# Reading the interface between a minibinder and PilT

The target is the twitching motility protein PilT from Clostridia, possibly a single domain of it: MIKVFYGRKGMGKTKQMLENANNIVNSSSGNVVYIDDSSELSIKLSHKIRFVNILDYPVFGSEAFLGFLCGVASQNYDIETIFIDGLTYIIHQSPESLKEFFDGLEKIAEKNNVHFYISINGDETAIPEFIKKYV

The starting design is a 65-residue minibinder: MPLLSEEQRQFYMMTISGMLEMGAPEASVRRQFREFLARVAPSQREFYRRRFRRRLRRARARRAR

Backbone model:
């Protein structure tokens, strides 16, 4: 399952991401990973959640980030859910250019039985067609 | 630029394996590995180069099937 929160800054996407992460980690036996480009939100997350500041790693571009996600999902940790906060800031691509990224993400999700929650900053009145199915 | 911790290096080598598994172009994989090595102490770089070469060889063998 892939779920996307799409909208402009300040539209409540991060609040939804945090609420879902804290609820899932408390109601699930699987592990939860939360990926962001800063550490400021870590204090709002349950201590059970593995927080990752992506800026601690030299990961550049969508191909490398898919590789990073593939690595995270395939570890011997029973990872059930991965949160990605601010996808376009992490990979430095516009939402319109993300088709191949989402195709790769679907492969990772199916192979490893992992759920993704993703936030994307963008114009909520002009969501790319291939992203709408995840919103 | 800060050097990566042991945990971060292990995590990043899984990124390399993930890129190869996803079928990323070898040029992209080599570029990412160079960025990784820039964050690794010089005394440890040959260790990671050997591991990198082994993973490339295995990925090429899988595609040759």
């Amino acid at each position: 399952m892939i779920k996307v929160f799409y909208g402009r800054k300040g539209m409540g996407k991060t609040k939804q991401m945090l609420e879902n992460a804290n609820n899932i980690v408390n109601s699930s036996s699987g592990n939860v990973v939360y990926i962001d480009d800063s550490s400021e939100l870590s204090i709002k997350l349950s201590h059970k959640i593995r927080f990752v500041n992506i800026l601690d790693y030299p990961v550049f571009g969508s191909e490398a980030f898919l590789g990073f996600l593939c690595g995270v999902a395939s570890q011997n940790y029973d990872i059930e859910t991965i949160f990605i906060d601010g996808l376009t800031y992490i990979i430095h691509q516009s939402p319109e250019s993300l088709k191949e990224f989402f195709d790769g993400l679907e492969k990772i999700a199916e192979k490893n039985n992992v759920h993704f929650y993703i936030s994307i900053n963008g114009d909520e009145t002009a969501i790319p067609e291939f992203i709408k199915k995840y919103v | 630029m800060p050097l990566l911790s042991e945990e971060q290096r292990q995590f990043y080598m899984m990124t390399i394996s993930g890129m190869l598994e996803m079928g990323a172009p070898e040029a992209s994989v080599r570029r990412q590995f160079r960025e990784f090595l820039a964050r690794v102490a010089p005394s440890q770089r040959e260790f990671y180069r050997r591991r990198f070469r082994r993973r490339l060889r295995r990925a090429r063998a899988r595609r040759a099937r």

The site on PilT comprises a loop carrying Tyr57, Pro58 and Phe60, a central helical stretch from Glu63 to Gln75, and a second helical stretch from Gly104 to Lys111. The binder meets it mainly with helix 1, supported by helix 2. All structures and binding effects described here are computed estimates that no experiment has tested.

Each mutant is made from, and compared with, the best design so far, called the template.

## The two contacting helices and their connecting loop

What happens on changing the binder's glutamate 21 to proline?

Prediction: The replacement is predicted to weaken binding greatly. In the template, Glu21 rests against target Cys70 and forms a salt bridge with target Lys111, whereas the mutant cannot be placed reliably on PilT. Proline removes the charge and lacks the backbone hydrogen that a helix needs, so it may also distort helix 1. The starting design remains the template.

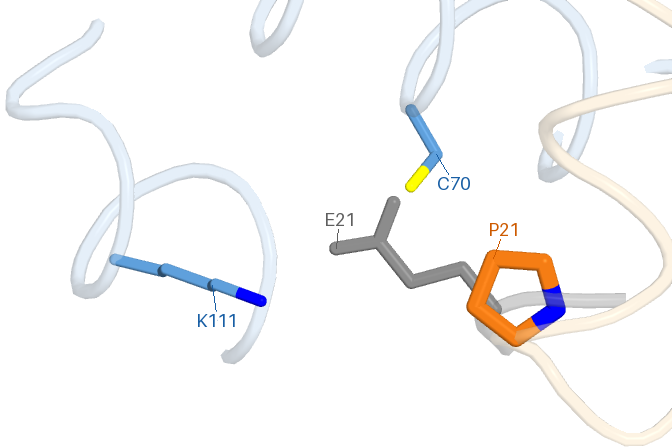
Glutamate 21 to proline beside target Cys70 and Lys111, with the old side chain in gray, the new one in orange and target residues in blue. Each close-up shows one of several predicted models, with close polar atoms joined by dashes; the description keeps to bonds found in a majority of the models.

How does glutamine 32 to phenylalanine, in binder helix 2, fare?

Prediction: Predicted binding is stronger, and this mutant becomes the template. Gln32 hydrogen-bonds to the backbone of target Phe60 and touches target Ala64. The ring gives up that bond but keeps Ala64 and adds target Val59, suggesting that this nonpolar patch welcomes a flat hydrophobic group. Contacts also shift elsewhere: binder Met14, for example, gains target Phe68 and Val72, while binder Phe11 loses target Val72 and Gln75.

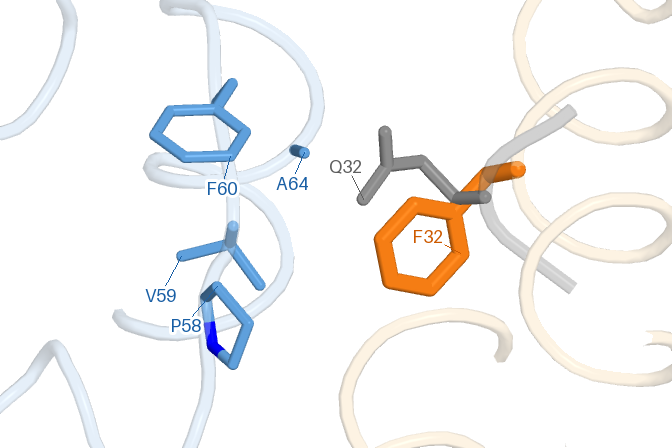
Glutamine 32 to phenylalanine, with target Pro58, Val59, Phe60 and Ala64.

What about serine 28 to arginine, one turn earlier in that helix?

Prediction: Binding is predicted to be weaker, so serine stays. Its hydrogen bond to target Glu63 gives way to packing and a salt bridge with the same residue. The charge pair may not repay the cost of immobilizing a long side chain where a short one already reaches.

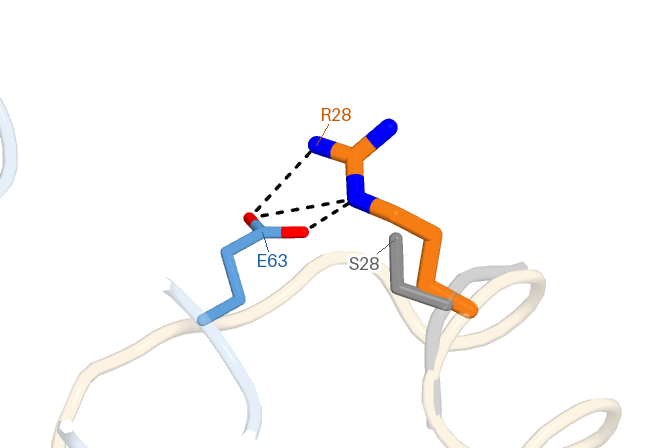
Serine 28 to arginine, with target Glu63.

What follows from pairing phenylalanine 11 to isoleucine, in binder helix 1, with alanine 24 to isoleucine, in the connecting loop?

Prediction: Together they are predicted to strengthen binding, and both enter the template. Like the ring before it, Ile11 lies against target Tyr57 and Phe68. Ile24 reaches target Glu63, where alanine has no lasting contact. Either the added loop contact or a better fit at position 11 could be responsible.

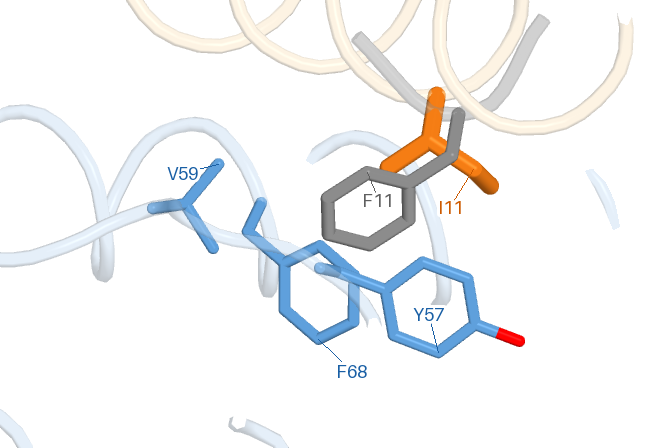
Phenylalanine 11 to isoleucine, with target Tyr57, Val59 and Phe68.

What does glutamate 35 to arginine do in binder helix 2?

Prediction: Predicted binding is about the same. Neither side chain holds a steady contact with PilT in this comparison, which may be why reversing the charge matters so little. The template keeps glutamate.

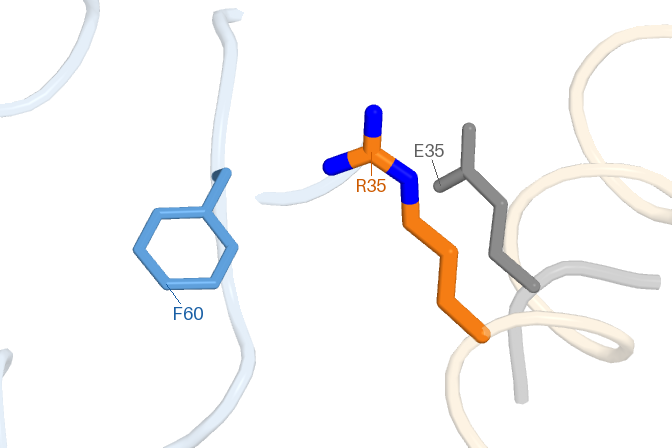
Glutamate 35 to arginine, with target Phe60.

## The target's central helix and the adjoining loop

How does the binder respond to glycine 18 to phenylalanine, in helix 1?

Prediction: Predicted binding is far weaker, and glycine is retained. Gly18 only grazes target Gly67, Cys70 and Gly71, and the mutant yields no trustworthy bound arrangement. Glycines facing each other let helices approach closely, so there is probably no room for a ring.

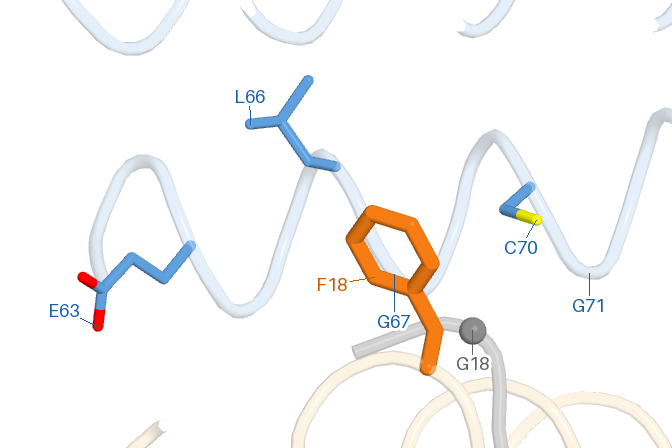
Glycine 18 to phenylalanine, with target Glu63, Leu66, Gly67, Cys70 and Gly71.

Back in binder helix 2, what comes of phenylalanine 32 to tyrosine?

Prediction: This replacement is predicted to strengthen binding and is carried forward. The ring still sits against target Ala64, and the residue now hydrogen-bonds to the backbone of target Pro58. Tyrosine differs only by a hydroxyl, so the likely benefit is a polar anchor added to existing packing.

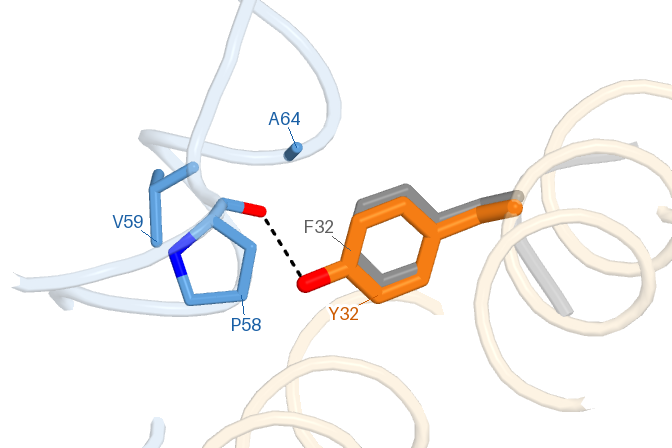
Phenylalanine 32 to tyrosine, with target Pro58, Val59 and Ala64.

What if the binder replacement is glycine 18 to methionine?

Prediction: Binding is predicted to be much weaker, leaving the template unchanged. Glycine's light touch on target Gly67, Cys70 and Gly71 gives way to a complex that cannot be modeled with confidence. A flexible chain fares poorly here, as the ring does, which points to bulk as the problem.

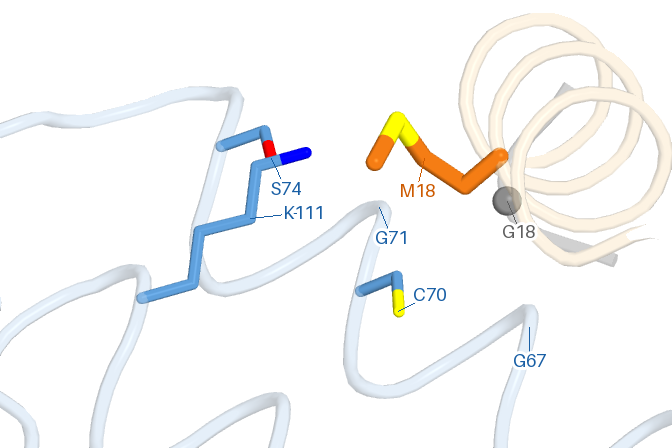
Glycine 18 to methionine, with target Gly67, Cys70, Gly71, Ser74 and Lys111.

Near the start of binder helix 1, what is the effect of glutamate 7 to valine?

Prediction: Predicted binding hardly changes, and glutamate stays. Glu7 merely brushes target Tyr57, and valine finds no steady partner, so little seems to be at stake.

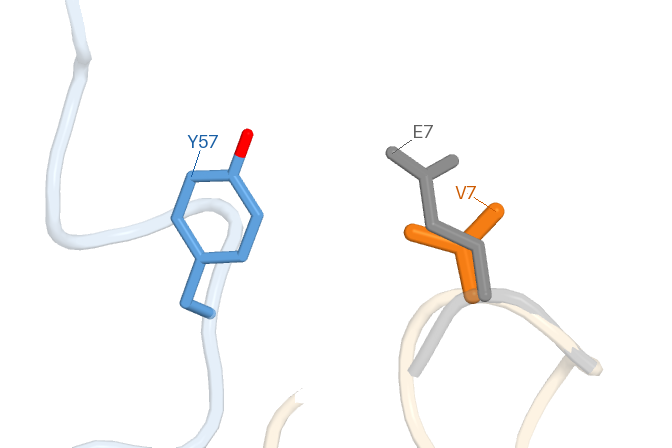
Glutamate 7 to valine, with target Tyr57.

## Across the binder's helices and loop

How do glutamine 8 to valine, methionine 22 to leucine and glutamate 35 to arginine act together in the binder?

Prediction: Predicted binding is stronger, and all three join the template. Val8 loses glutamine's faint contact with target Asp56. Leu22 keeps methionine's contacts with target Cys70, Lys107 and Ile108, while exchanging target Gly104 for Leu66. Arg35 now leans on target Phe60. Elsewhere, binder Ile11, Tyr12 and Glu21 gain packing against target Pro58, Phe60 and Lys111, respectively.

Leucine may fit well between the target's helical stretches, and arginine often lies favorably against aromatic rings. Still, no single replacement can take the credit, and Arg35 alone makes little difference in the earlier template.

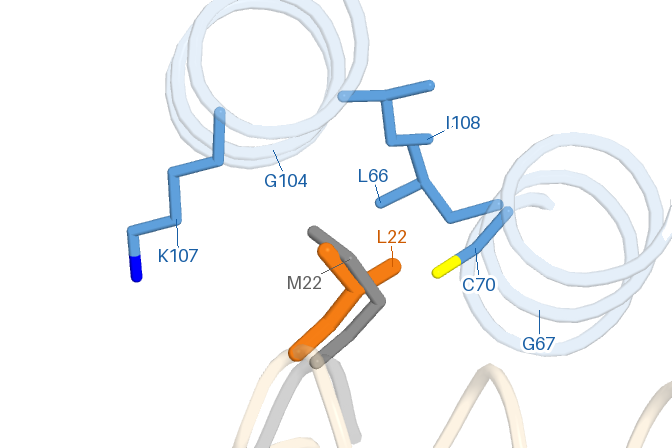
Methionine 22 to leucine, with target Leu66, Gly67, Cys70, Gly104, Lys107 and Ile108.

And glutamine 44 to leucine, in binder helix 3?

Prediction: Binding is predicted to be essentially unchanged. Neither residue makes a lasting contact with PilT, consistent with a position outside the interface. The template keeps glutamine.

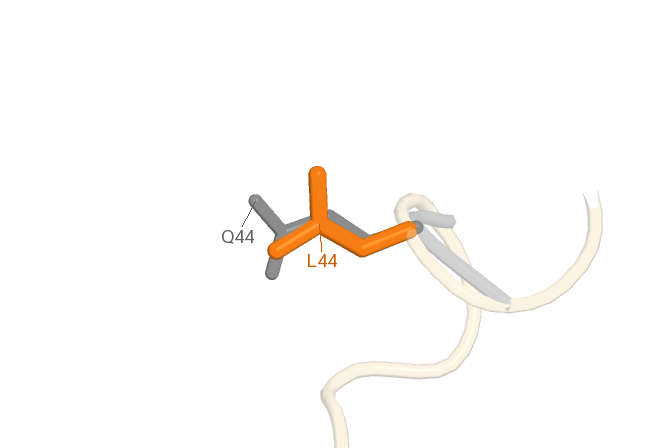
Glutamine 44 to leucine, with no target residue near enough to draw.

What results from threonine 15 to arginine, in binder helix 1?

Prediction: It is predicted to weaken binding sharply and is set aside. Thr15 nestles against target Ala64, Gly67 and Phe68, while the arginine mutant has no dependable docking position. A long, charged side chain probably cannot be accommodated on this close, nonpolar surface.

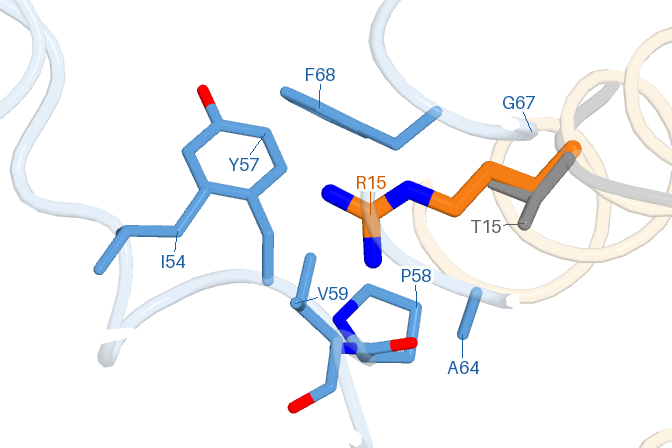
Threonine 15 to arginine, laid onto the template's pose, with target Ile54, Tyr57, Pro58, Val59, Ala64, Gly67 and Phe68.

Where does tyrosine 12 to valine leave the binder?

Prediction: Predicted binding stays about level, so tyrosine remains. Tyr12 touches target Pro58 and Phe60, and valine keeps only Pro58. Binder Leu4 and Val8 gain contact with that proline as binder Ile11 loses it. Binder Glu21 and Arg35 also lose their packing against target Lys111 and Phe60, respectively. The gains may offset the losses, though the contacts alone do not settle this.

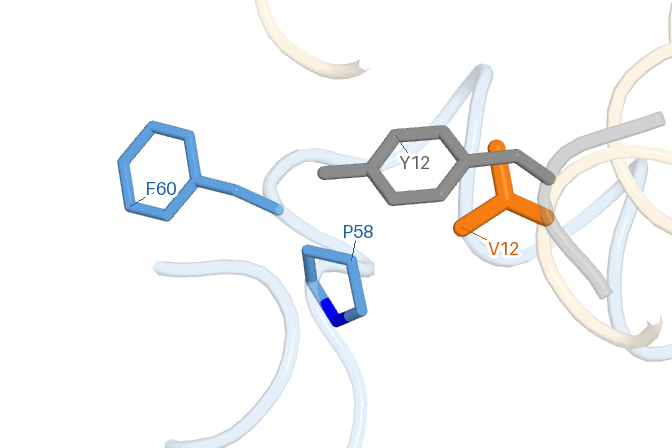
Tyrosine 12 to valine, with target Pro58 and Phe60.

In the binder's connecting loop, how does isoleucine 24 to arginine compare?

Prediction: There is no appreciable change in predicted binding, and isoleucine is kept. Arginine preserves the packing against target Glu63, reaches target Leu66, and forms salt bridges with target Glu63 and Glu100. Meanwhile, binder Ser28 still touches Glu63 but loses its hydrogen bond to it. That loss, along with the cost of drawing charges away from water, may cancel the gains.

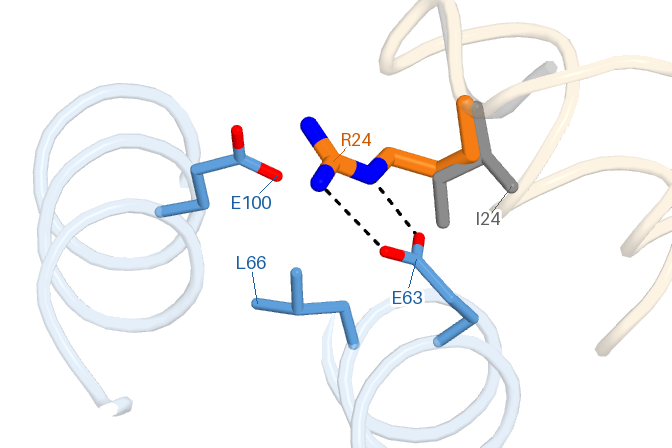
Isoleucine 24 to arginine, with target Glu63, Leu66 and Glu100.

## The face spanning target Tyr57 to Gln75

What happens when the binder combines isoleucine 11 to leucine with methionine 19 to threonine?

Prediction: Predicted binding is far weaker, and neither is adopted. Ile11 contacts target Tyr57, Pro58 and Phe68, but leucine retains only Tyr57. Met19 lies against target Glu63 and Ala64, whereas threonine just skims target Glu63 and Gly67. Among other shifts, binder Met14 loses target Phe68, although binder Tyr12 gains a hydrogen bond to the backbone of target Pro58. Thinner packing along helix 1 is a plausible cause, with each replacement's share unknown.

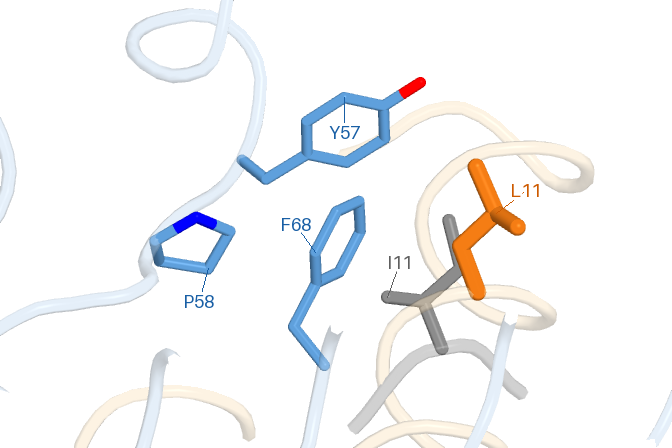
Isoleucine 11 to leucine, with target Tyr57, Pro58 and Phe68.

What of a binder carrying methionine 19 to arginine, tyrosine 32 to tryptophan and arginine 35 to glutamine?

Prediction: The combination is predicted to weaken binding severely, so the template stands. There, Met19 meets target Glu63 and Ala64, Tyr32 engages target Pro58, Phe60 and Ala64, and Arg35 touches target Phe60. The mutant gives no reliable complex for comparison. A buried charge at 19, crowding at 32 or lost packing at 35 could each contribute.

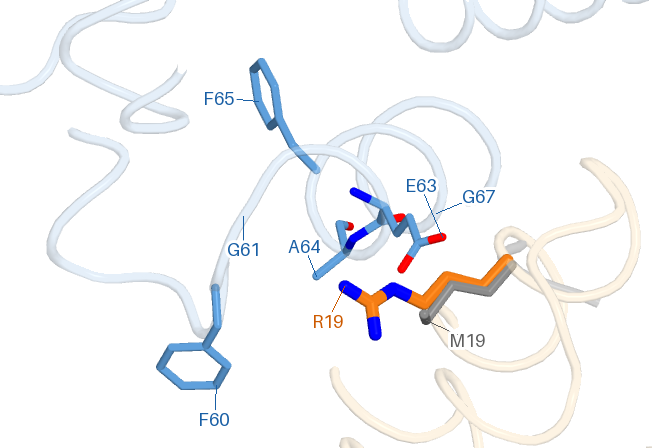
Methionine 19 to arginine, laid onto the template's pose, with target Phe60, Gly61, Glu63, Ala64, Phe65 and Gly67.

How does the binder fare with tyrosine 12 to leucine, methionine 14 to aspartate and tyrosine 32 to leucine?

Prediction: Predicted binding is weaker, and none is kept. Leu12 holds target Pro58 but loses Phe60. Met14 spans target Phe68, Gly71, Val72 and Gln75, of which aspartate reaches only Gln75. Leu32 scarcely meets target Pro58, giving up tyrosine's hydrogen bond and packing. Because position 12 tolerates valine, the losses at 14 and 32 are the likelier causes, though this mutant cannot separate them.

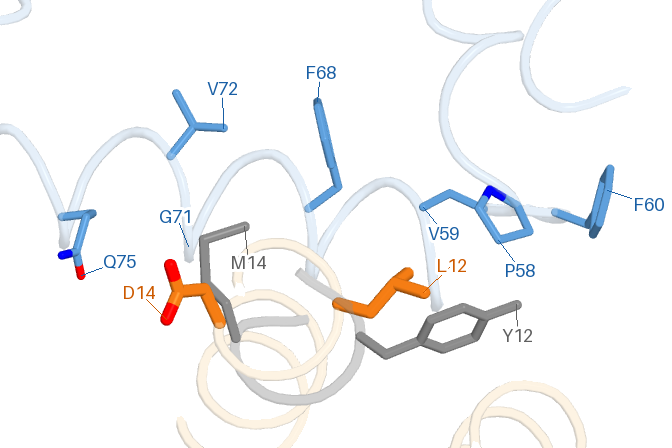
Methionine 14 to aspartate and tyrosine 12 to leucine, with target Pro58, Val59, Phe60, Phe68, Gly71, Val72 and Gln75.

## The whole interface

The best design is the template carrying Val8, Ile11, Leu22, Ile24, Tyr32 and Arg35. Its predicted binding is far stronger than that of the starting design, and its interface is modeled with confidence.

Its sequence is: MPLLSEEVRQIYMMTISGMLELGIPEASVRRYFRRFLARVAPSQREFYRRRFRRRLRRARARRAR

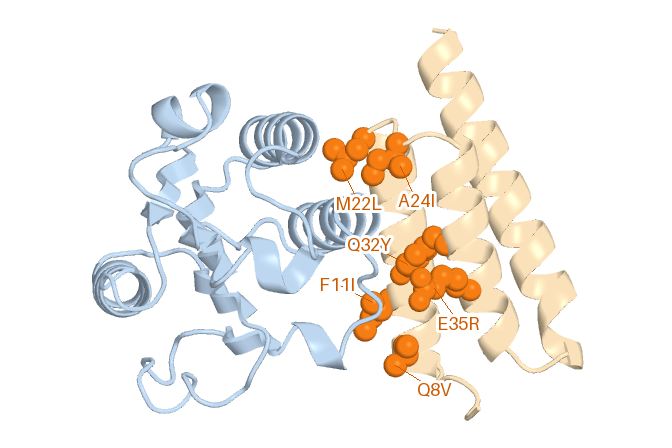
The final complex, with the target in pale blue, the binder in pale orange and side chains that differ from the start as orange spheres.

Against PilT, the predictions favor a largely nonpolar face on binder helix 1. Ile11 and Met14 cover the area around target Phe68, Met19 lies over target Glu63 and Ala64, and Leu22 spans target Leu66, Cys70 and Ile108. Evidence for these four comes from combined replacements, so their individual weights are uncertain. Opposite target Gly67, the binder does best with small residues, Gly18 and Thr15, while binder Glu21 supplies a negative charge for target Lys111.

On binder helix 2, the clearest preference is tyrosine at 32, which offers both a ring for packing and a hydrogen bond to the target's backbone. Short, polar Ser28 suits target Glu63 better than arginine does. Binder positions 7, 12, 24, 35 and 44 tolerate the single replacements tried.

The predictions argue against bulk at binder position 18, a long charged chain at 15 and proline at 21. They also caution against giving up nonpolar packing, or assuming that a new salt bridge will improve a design.